Side-chain changes in a nanobody designed against a peroxiredoxin

The target is a peroxiredoxin from Burkholderiales, possibly a single domain of the full protein. The site spans a short stretch of helix, neighbouring strands and the loops around them.

Target sequence: MTASLWQRLATVLRRQRWRAHLGTLLTVMAVLVGAHLWQTRHVPSGPVPDLPLVLTSGETTTLHAWRARHPGQPVALHVWAEWCPICRTEEHSITRLHQDWPVLTLAMQSGSLQTVQKVLEKRQLPWNTAIDSQGTLARSLGVQSVPALLVIDVHGHVRAATVGYTSEIGMRLRMLWVRMVQ

Starting nanobody: QVQLQESGGGLVQAGGSLRLSCAASGRTFSIDYLGWFRQAPGKEREFVATVIVGDGLLVYADFVKGRFTLSRDNAKNMVYLQMNSLKPEDTAVYYCGAGGLKPWGGGRYPYDYWGQGTQVTVSS

Predicted structure:
């Protein structure tokens, strides 16, 4: 009967390691969720204003008209700046996201249409970027810092947002989440 | 805070032209957007054209491109809407709108102040 005591101890130690691993996972998730909420505390979670847009292609439109080109889908709005080093780390993730999801990029405080065109050309980014030389559009969206990603549902409501670095997986999970809950 | 005064509305025959004016006064240093909207009876107010003041960039609704021209007098915080080739469906009350930074989530447009409107009527 002493062999069953060793078996019980081994079971308890195994459960304790799993509880410690689960506790660590839950703590990491709580920190990530808390950091996300703090970073996005100023971004509205409701209807997005219908912003006037001038794109680097020379096209003019509005945010509502641009979204209407992608019916039935959530859209991503990526706010960046040419002077932003963290934005540079996301360029390829945004470009890949745009292959599968509608993405509008917005160049905050990055100069004129011609300046932003040159930046996109030099960096070989195939983006049609909205011009926001004075940060007016970003302020209307409640975006105070870059990079930012807003996910807008089919009804024109911001349903997910990030500020600061976001991985491509993080971007894609938010797009899928918004598609499911819209 | 900001007062907007529209003028230049009236009755015109189809194919005719009108020029609308909007003067902004008061605390005009905070104006980020200055532009035109219209509202036909029984319809929601719709965007026509605007200037993004800091950039001087002009944006037009799709239905008015090629017929309407927005211009601005920077010194006076005035915008003008030259409406050419008018159609009966352009009949509406035209409103001047001005907007600044507003994280307010209730309105469809980022515009905080509105004029009283000027009636434009296009007869067939």
């Amino acid at each position: 009967m002493t062999a069953s005591l060793w078996q019980r101890l081994a079971t308890v130690l195994r459960r304790q390691r799993w509880r410690a691993h689960l506790g660590t996972l839950l703590t990491v998730m709580a920190v990530l969720v808390g950091a996300h909420l703090w970073q996005t505390r100023h971004v509205p979670s409701g209807p997005v204003p219908d912003l006037p847009l001038v794109l680097t292609s020379g096209e003019t439109t509005t945010l509502h008209a641009w979204r209407a080109r992608h019916p039935g889908q959530p859209v991503a709005l990526h706010v960046w700046a040419e002077w932003c080093p963290i934005c540079r780390t996301e360029e390829h993730s945004i470009t890949r996201l745009h292959q599968d999801w509608p993405v509008l990029t917005l160049a905050m405080q990055s100069g004129s249409l011609q300046t932003v065109q040159k930046v996109l050309e030099k960096r070989q980014l195939p983006w049609n970027t909205a011009i926001d030389s004075q940060g007016t559009l970003a302020r209307s969206l409640g975006v105070q810092s870059v990079p930012a990603l807003l996910v807008i549902d089919v009804h024109g409501h911001v349903r997910a947002a990030t500020v600061g670095y976001t991985s491509e997986i993080g971007m894609r999970l938010r797009m899928l989440w918004v598609r499911m809950v819209q | 805070q900001v007062q907007l005064q529209e003028s230049g509305g009236g009755l015109v025959q189809a194919g005719g032209s009108l020029r609308l004016s909007c003067a902004a006064s008061g605390r005009t240093f905070s104006i980020d957007y200055l532009g035109w909207f219209r509202q036909a009876p029984g319809k929601e107010r719709e965007f026509v054209a605007t200037v993004i003041v800091g950039d001087g960039l002009l944006v037009y609704a799709d239905f008015v491109k090629g017929r309407f021209t927005l211009s601005r007098d920077n010194a006076k915080n005035m915008v003008y809407l030259q409406m050419n080739s008018l159609k009966p469906e352009d009949t509406a009350v035209y409103y001047c709108g001005a907007g600044g930074l507003k994280p307010w989530g209730g309105g469809r447009y980022p515009y905080d102040y509105w004029g009283q409107g000027t009636q434009v009527t296009v007869s067939s």

Residues are numbered sequentially along each chain, with no antibody numbering scheme. Every structure and outcome here is a computer prediction, untested by experiment.

At the start, the binder's CDR1 meets the target's helix around T136 to S140, CDR2 lies against strand residues including P52, V54, T60 and I131, and CDR3 reaches the loop around P49 and D50. Each trial changes the binder and is compared with the current lead, the best design up to that point.

Trial 1. The binder's Y33, in CDR1, packs against the target's P52, T136 and L137 and hydrogen-bonds to S140. Does Y33->S improve complementarity at the interface?

Result: No, predicted binding worsens sharply, and the variant finds no reliable placement on the target. Serine keeps a hydroxyl but is probably far too small to bridge strand and helix as the ring does.

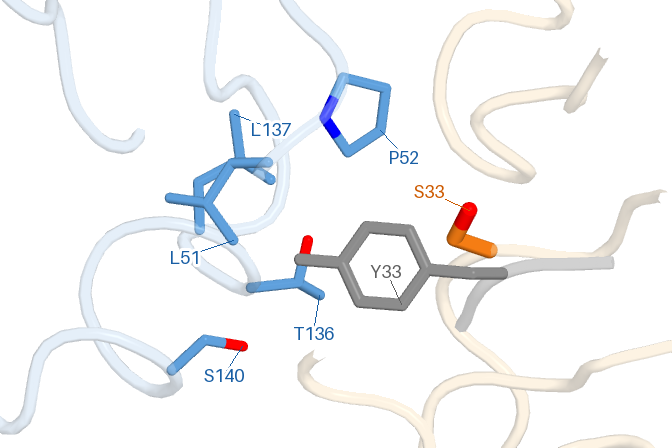
Y33->S beside the target's P52, T136, L137 and S140, with the old side chain gray, the new one orange and target residues blue. Dashes in these pictures mark polar contacts in a single prediction; the discussion ignores those that don't recur across predictions.

Trial 2. In CDR2, L57 rests on the target's V54 and I131, while L58 only grazes V54 and T60. Which direction does affinity move with L57->M + L58->P?

Result: Steeply downward, by prediction. M57 keeps the target's V54 but loses I131, and P58 just brushes T60. The binder's I52 gains a contact with L137, and its D55 a hydrogen bond to S133. Methionine may fit less snugly than branched leucine, or proline may distort the backbone; the pair cannot be separated.

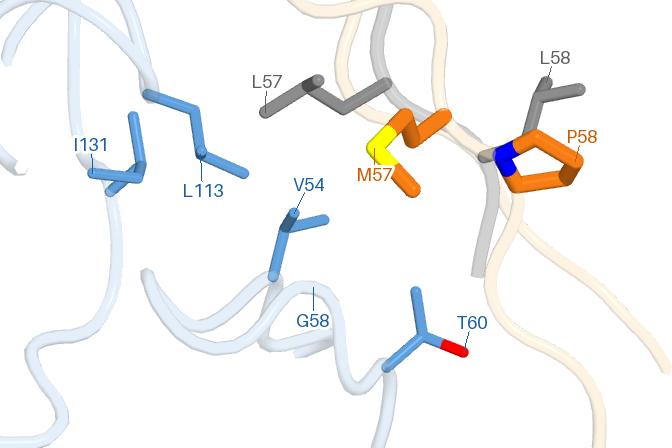
L57->M + L58->P near the target's V54, T60 and I131.

Trial 3. Y33 still lies on the target's P52, T136 and L137, with its hydrogen bond to S140. Does Y33->F compromise recognition of the target?

Result: No, predicted recognition improves, and this becomes the current lead. F33 keeps the packing and gives up the hydrogen bond. The ring seems to be what counts, and the hydroxyl may cost more to strip of water than its bond repays.

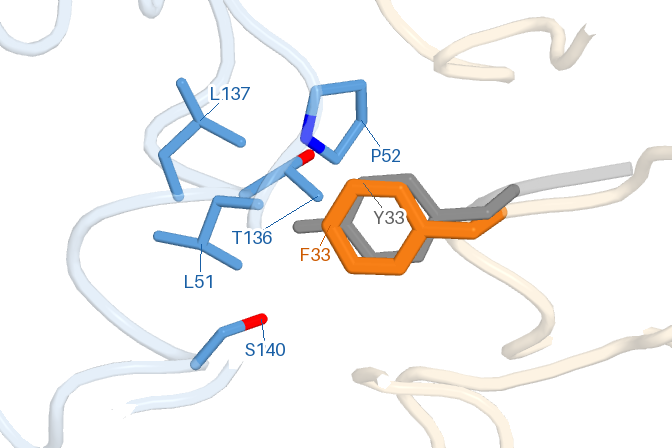
Y33->F among the target's P52, T136, L137 and S140.

Trial 4. In CDR3, W104 packs against the target's P47, V48 and P49, and P110 against P49 and L51. Does the W104->F + P110->L variant bind more tightly or more loosely than the current lead?

Result: More tightly, as modelled, and both changes carry forward. L110 keeps the target's P49 and L51, while F104 leaves that loop and grazes Q144. The binder's L101 now meets R139, its R108 meets P47, and its G106 forms a backbone hydrogen bond with S140. The target's D50 loses its backbone bond to R108 and its packing with Y109. CDR3 appears to settle differently, and neither change can take the credit alone.

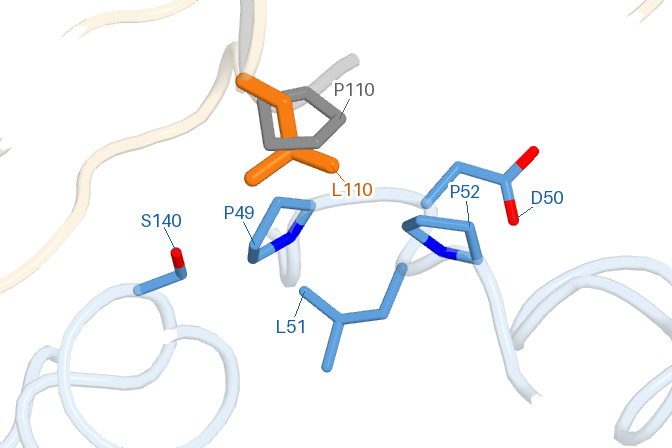
P110->L with the target's P49, D50, L51 and P52.

Trial 5. P103, in CDR3, has no lasting contact with the target. Does P103->Y improve the fit at the interface?

Result: No, predicted binding worsens. Y103 finds no stable contact either. The binder's G106 loses its backbone bond to S140, while its Y60 gains one to the target's T60. Proline may help indirectly by holding CDR3 in shape.

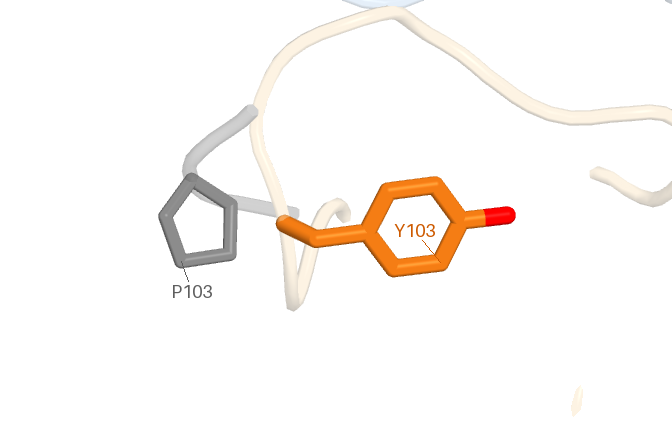
P103->Y, with the old binder laid onto the new pose and no target residue near enough to draw.

Trial 6. The binder's L57 sits against the target's V54 and I131. Which way does affinity move with L57->P?

Result: The prediction falls a long way, with no dependable bound arrangement. Proline has less reach and no backbone NH, so it probably both uncovers this hydrophobic patch and strains CDR2.

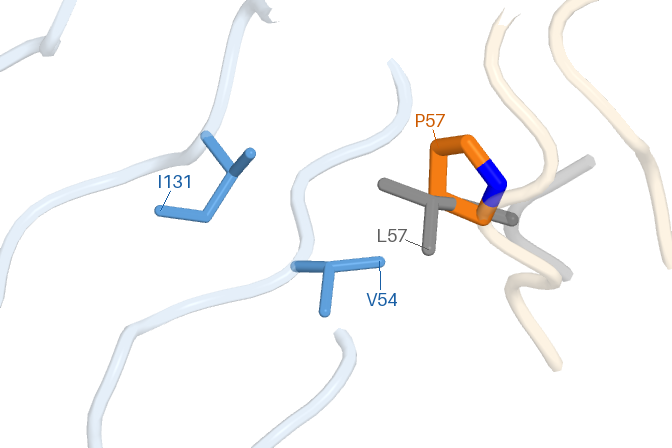
L57->P beside the target's V54 and I131.

Trial 7. The binder's G54, in CDR2, makes only glancing contact with the target's Q134. Does G54->P compromise recognition?

Result: No, recognition is predicted to improve, and the change joins the current lead. P54 packs against the target's Q134 and T136, and the binder's Y60 gains a backbone hydrogen bond to T60. The ring adds nonpolar surface where there was no side chain, and may also stiffen the loop in a useful shape.

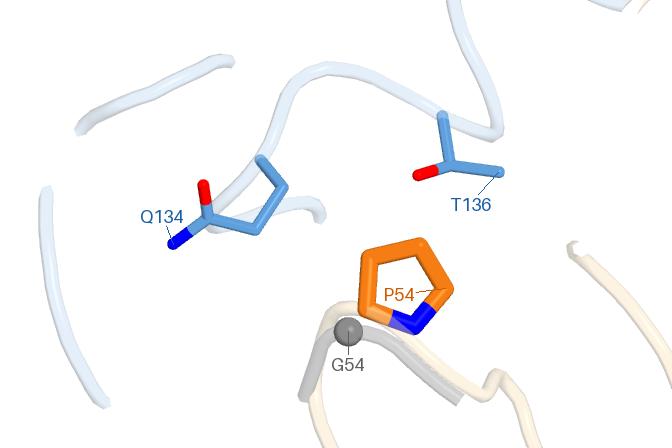
G54->P next to the target's Q134 and T136.

Trial 8. V59, in CDR2, now nestles against the target's P52, T60 and T61. Is the V59->I variant a tighter or looser binder?

Result: Much looser, by prediction, with no convincing placement on the target. Isoleucine is just one carbon larger, which suggests that valine already fills the available space.

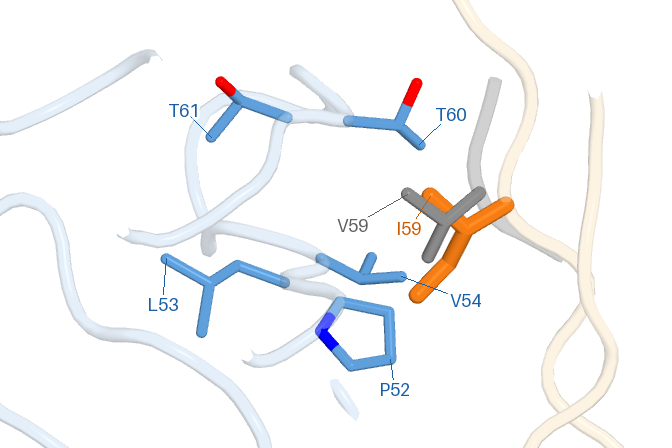
V59->I against the target's P52, T60 and T61.

Trial 9. The binder's F33 covers the target's P52, T136 and L137. Does F33->M improve complementarity?

Result: No, modelled binding is far worse. M33 holds on to P52 but loses the helix residues T136 and L137. A flexible hydrophobic chain seems a poor substitute for a broad, flat ring.

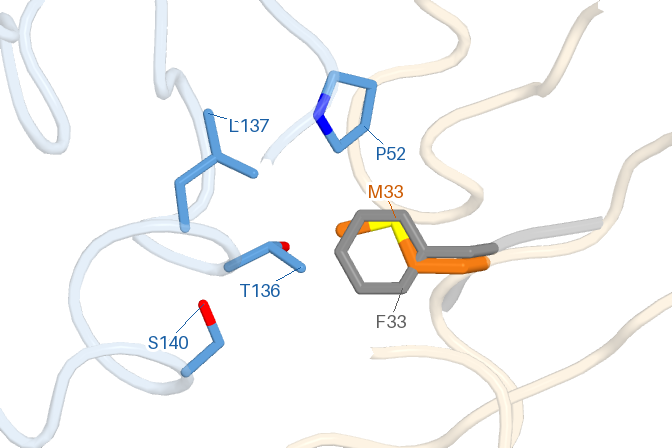
F33->M with the target's P52, T136, L137 and S140.

Trial 10. The same F33 links the target's P52 to T136 and L137. Where does affinity go with F33->I?

Result: Sharply downward in the prediction. I33 hardly reaches even P52, although the binder's L101 picks up T136 and its F104 picks up the target's H42. Isoleucine is probably too short to span the gap, so hydrophobicity alone is not enough.

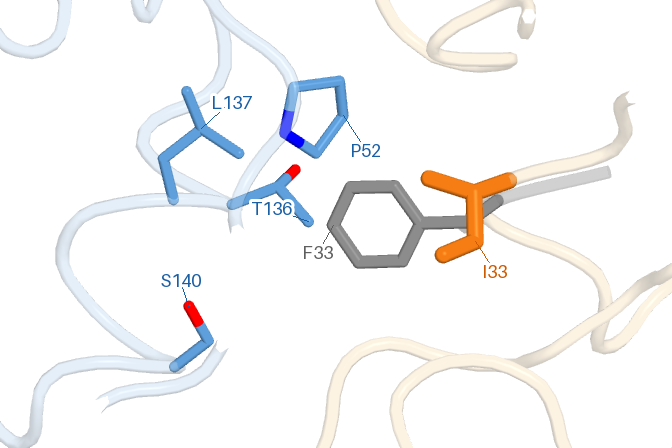
F33->I near the target's P52, T136, L137 and S140.

Trial 11. L110, in CDR3, packs against the target's P49 and L51. Does L110->S compromise recognition?

Result: Yes, predicted recognition suffers. S110 hydrogen-bonds to the backbone of the target's D50, and the binder shifts on the site. The polar bond apparently does not repay the lost hydrophobic packing.

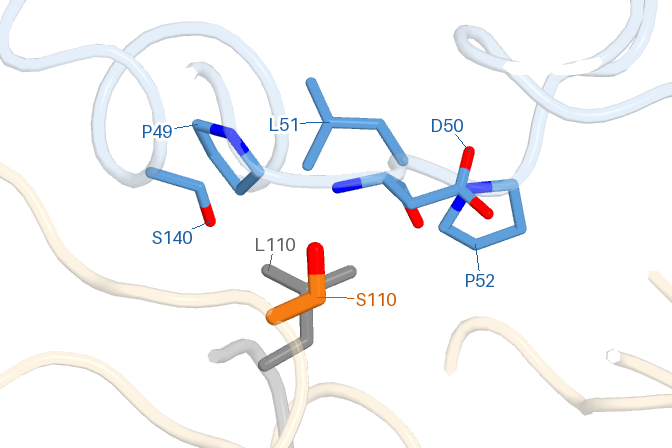
L110->S beside the target's P49, D50 and L51.

Trial 12. The binder's L58 skims the target's V54 and T60, and its F104 by now packs against Q144. Does L58->H + F104->S tighten or loosen binding?

Result: Neither; it is predicted to bind about as well, and the current lead stays. H58 skims the same residues, S104 makes no lasting contact, and the binder's V59 loses T61. Both positions seem to contribute little, unless their effects cancel.

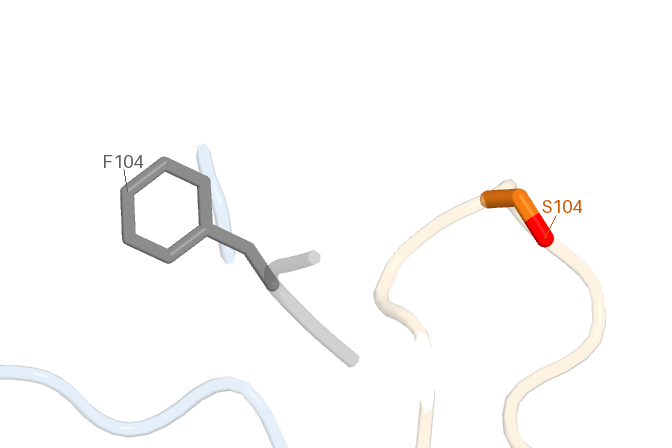
F104->S, with the old binder laid onto the new pose and no target residue within drawing range.

Trial 13. The binder's P54 rests on the target's Q134 and T136, and its L110 on P49 and L51. Does P54->G + L110->V improve the fit?

Result: No, computed binding worsens greatly. G54 only brushes Q134, and V110 keeps P49 but loses L51. Restoring glycine undoes the gain of trial 7, and the shorter valine may add to the loss, though its share is not isolated.

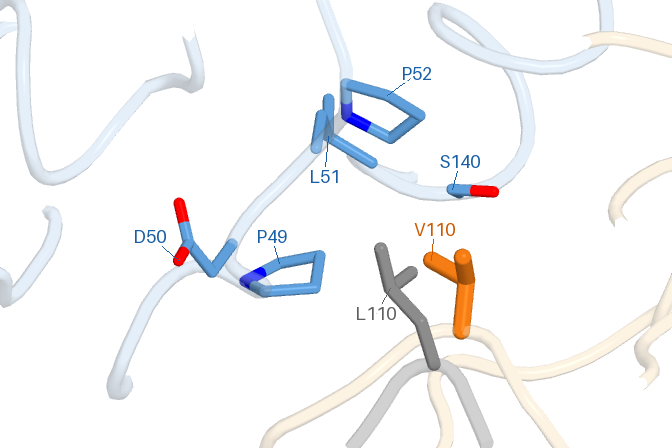
L110->V near the target's P49, D50 and L51.

Trial 14. The binder's P54 contacts the target's Q134 and T136. Which direction does affinity take with P54->N?

Result: Downward, as predicted. N54 still packs against Q134 but loses T136. Like glycine, asparagine lacks the rigid nonpolar ring that seems to suit the start of the target's helix.

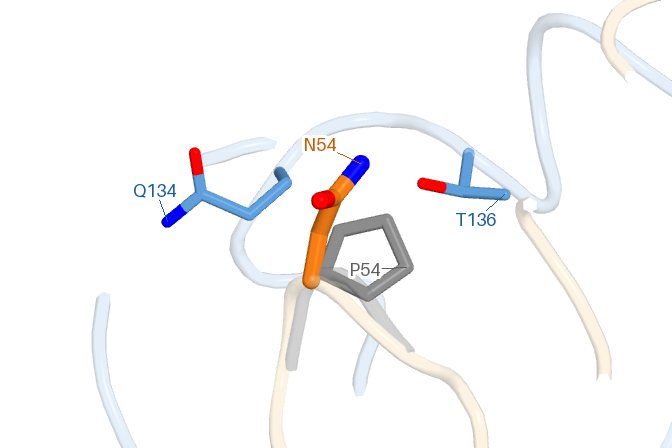
P54->N beside the target's Q134 and T136.

Trial 15. L110 lies against the target's P49 and L51. Does L110->I compromise recognition?

Result: No, predicted recognition is essentially unaffected, and the current lead keeps leucine. I110 contacts both P49 and L51, suggesting that a hydrophobic side chain of this size works with either branching.

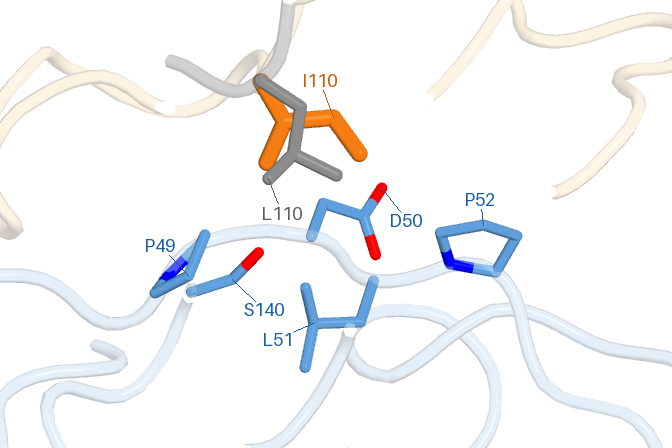
L110->I with the target's P49, D50 and L51.

Trial 16. The binder's V59 is tucked against the target's P52, T60 and T61. Does the V59->Y variant bind more tightly or more loosely?

Result: Far more loosely, according to the prediction, and no trustworthy bound structure emerges. As with isoleucine, the likely trouble is extra bulk against the target's strands.

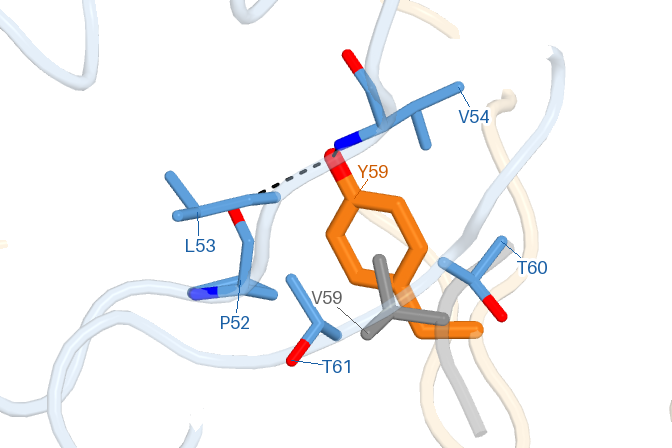
V59->Y against the target's P52, T60 and T61.

The best design overall comes from trial 7 and carries Y33->F + G54->P + W104->F + P110->L. Its interface is modelled with confidence, and it is predicted to bind far better than the starting nanobody.

Final sequence: QVQLQESGGGLVQAGGSLRLSCAASGRTFSIDFLGWFRQAPGKEREFVATVIVPDGLLVYADFVKGRFTLSRDNAKNMVYLQMNSLKPEDTAVYYCGAGGLKPFGGGRYLYDYWGQGTQVTVSS

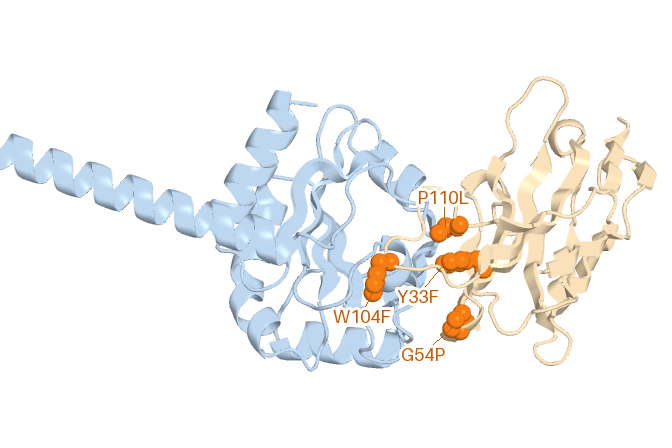
The whole final complex, with the target pale blue, the binder pale orange and side chains that differ from the start as orange spheres.

What does this target want from a binder? The predictions favor closely fitted nonpolar side chains around the target's P52 and the helix beside it. Binder position 33 needs an aromatic ring spanning P52, T136 and L137, with phenylalanine ahead of tyrosine. They also favor proline at 54 against Q134 and T136, leucine at 57 over V54 and I131, valine at 59 against P52, T60 and T61, and leucine or isoleucine at 110 on P49 and L51. The binder's D32 keeps a salt bridge with the target's R139, though no trial tests its worth.

Position 104 appears tolerant, as does 58 to histidine, while proline at 103 is better kept despite making no lasting contact. The predictions argue against a non-aromatic residue at 33, extra bulk at 59, proline at 57, glycine or asparagine at 54, and trading the hydrophobic packing at 110 for a hydrogen bond.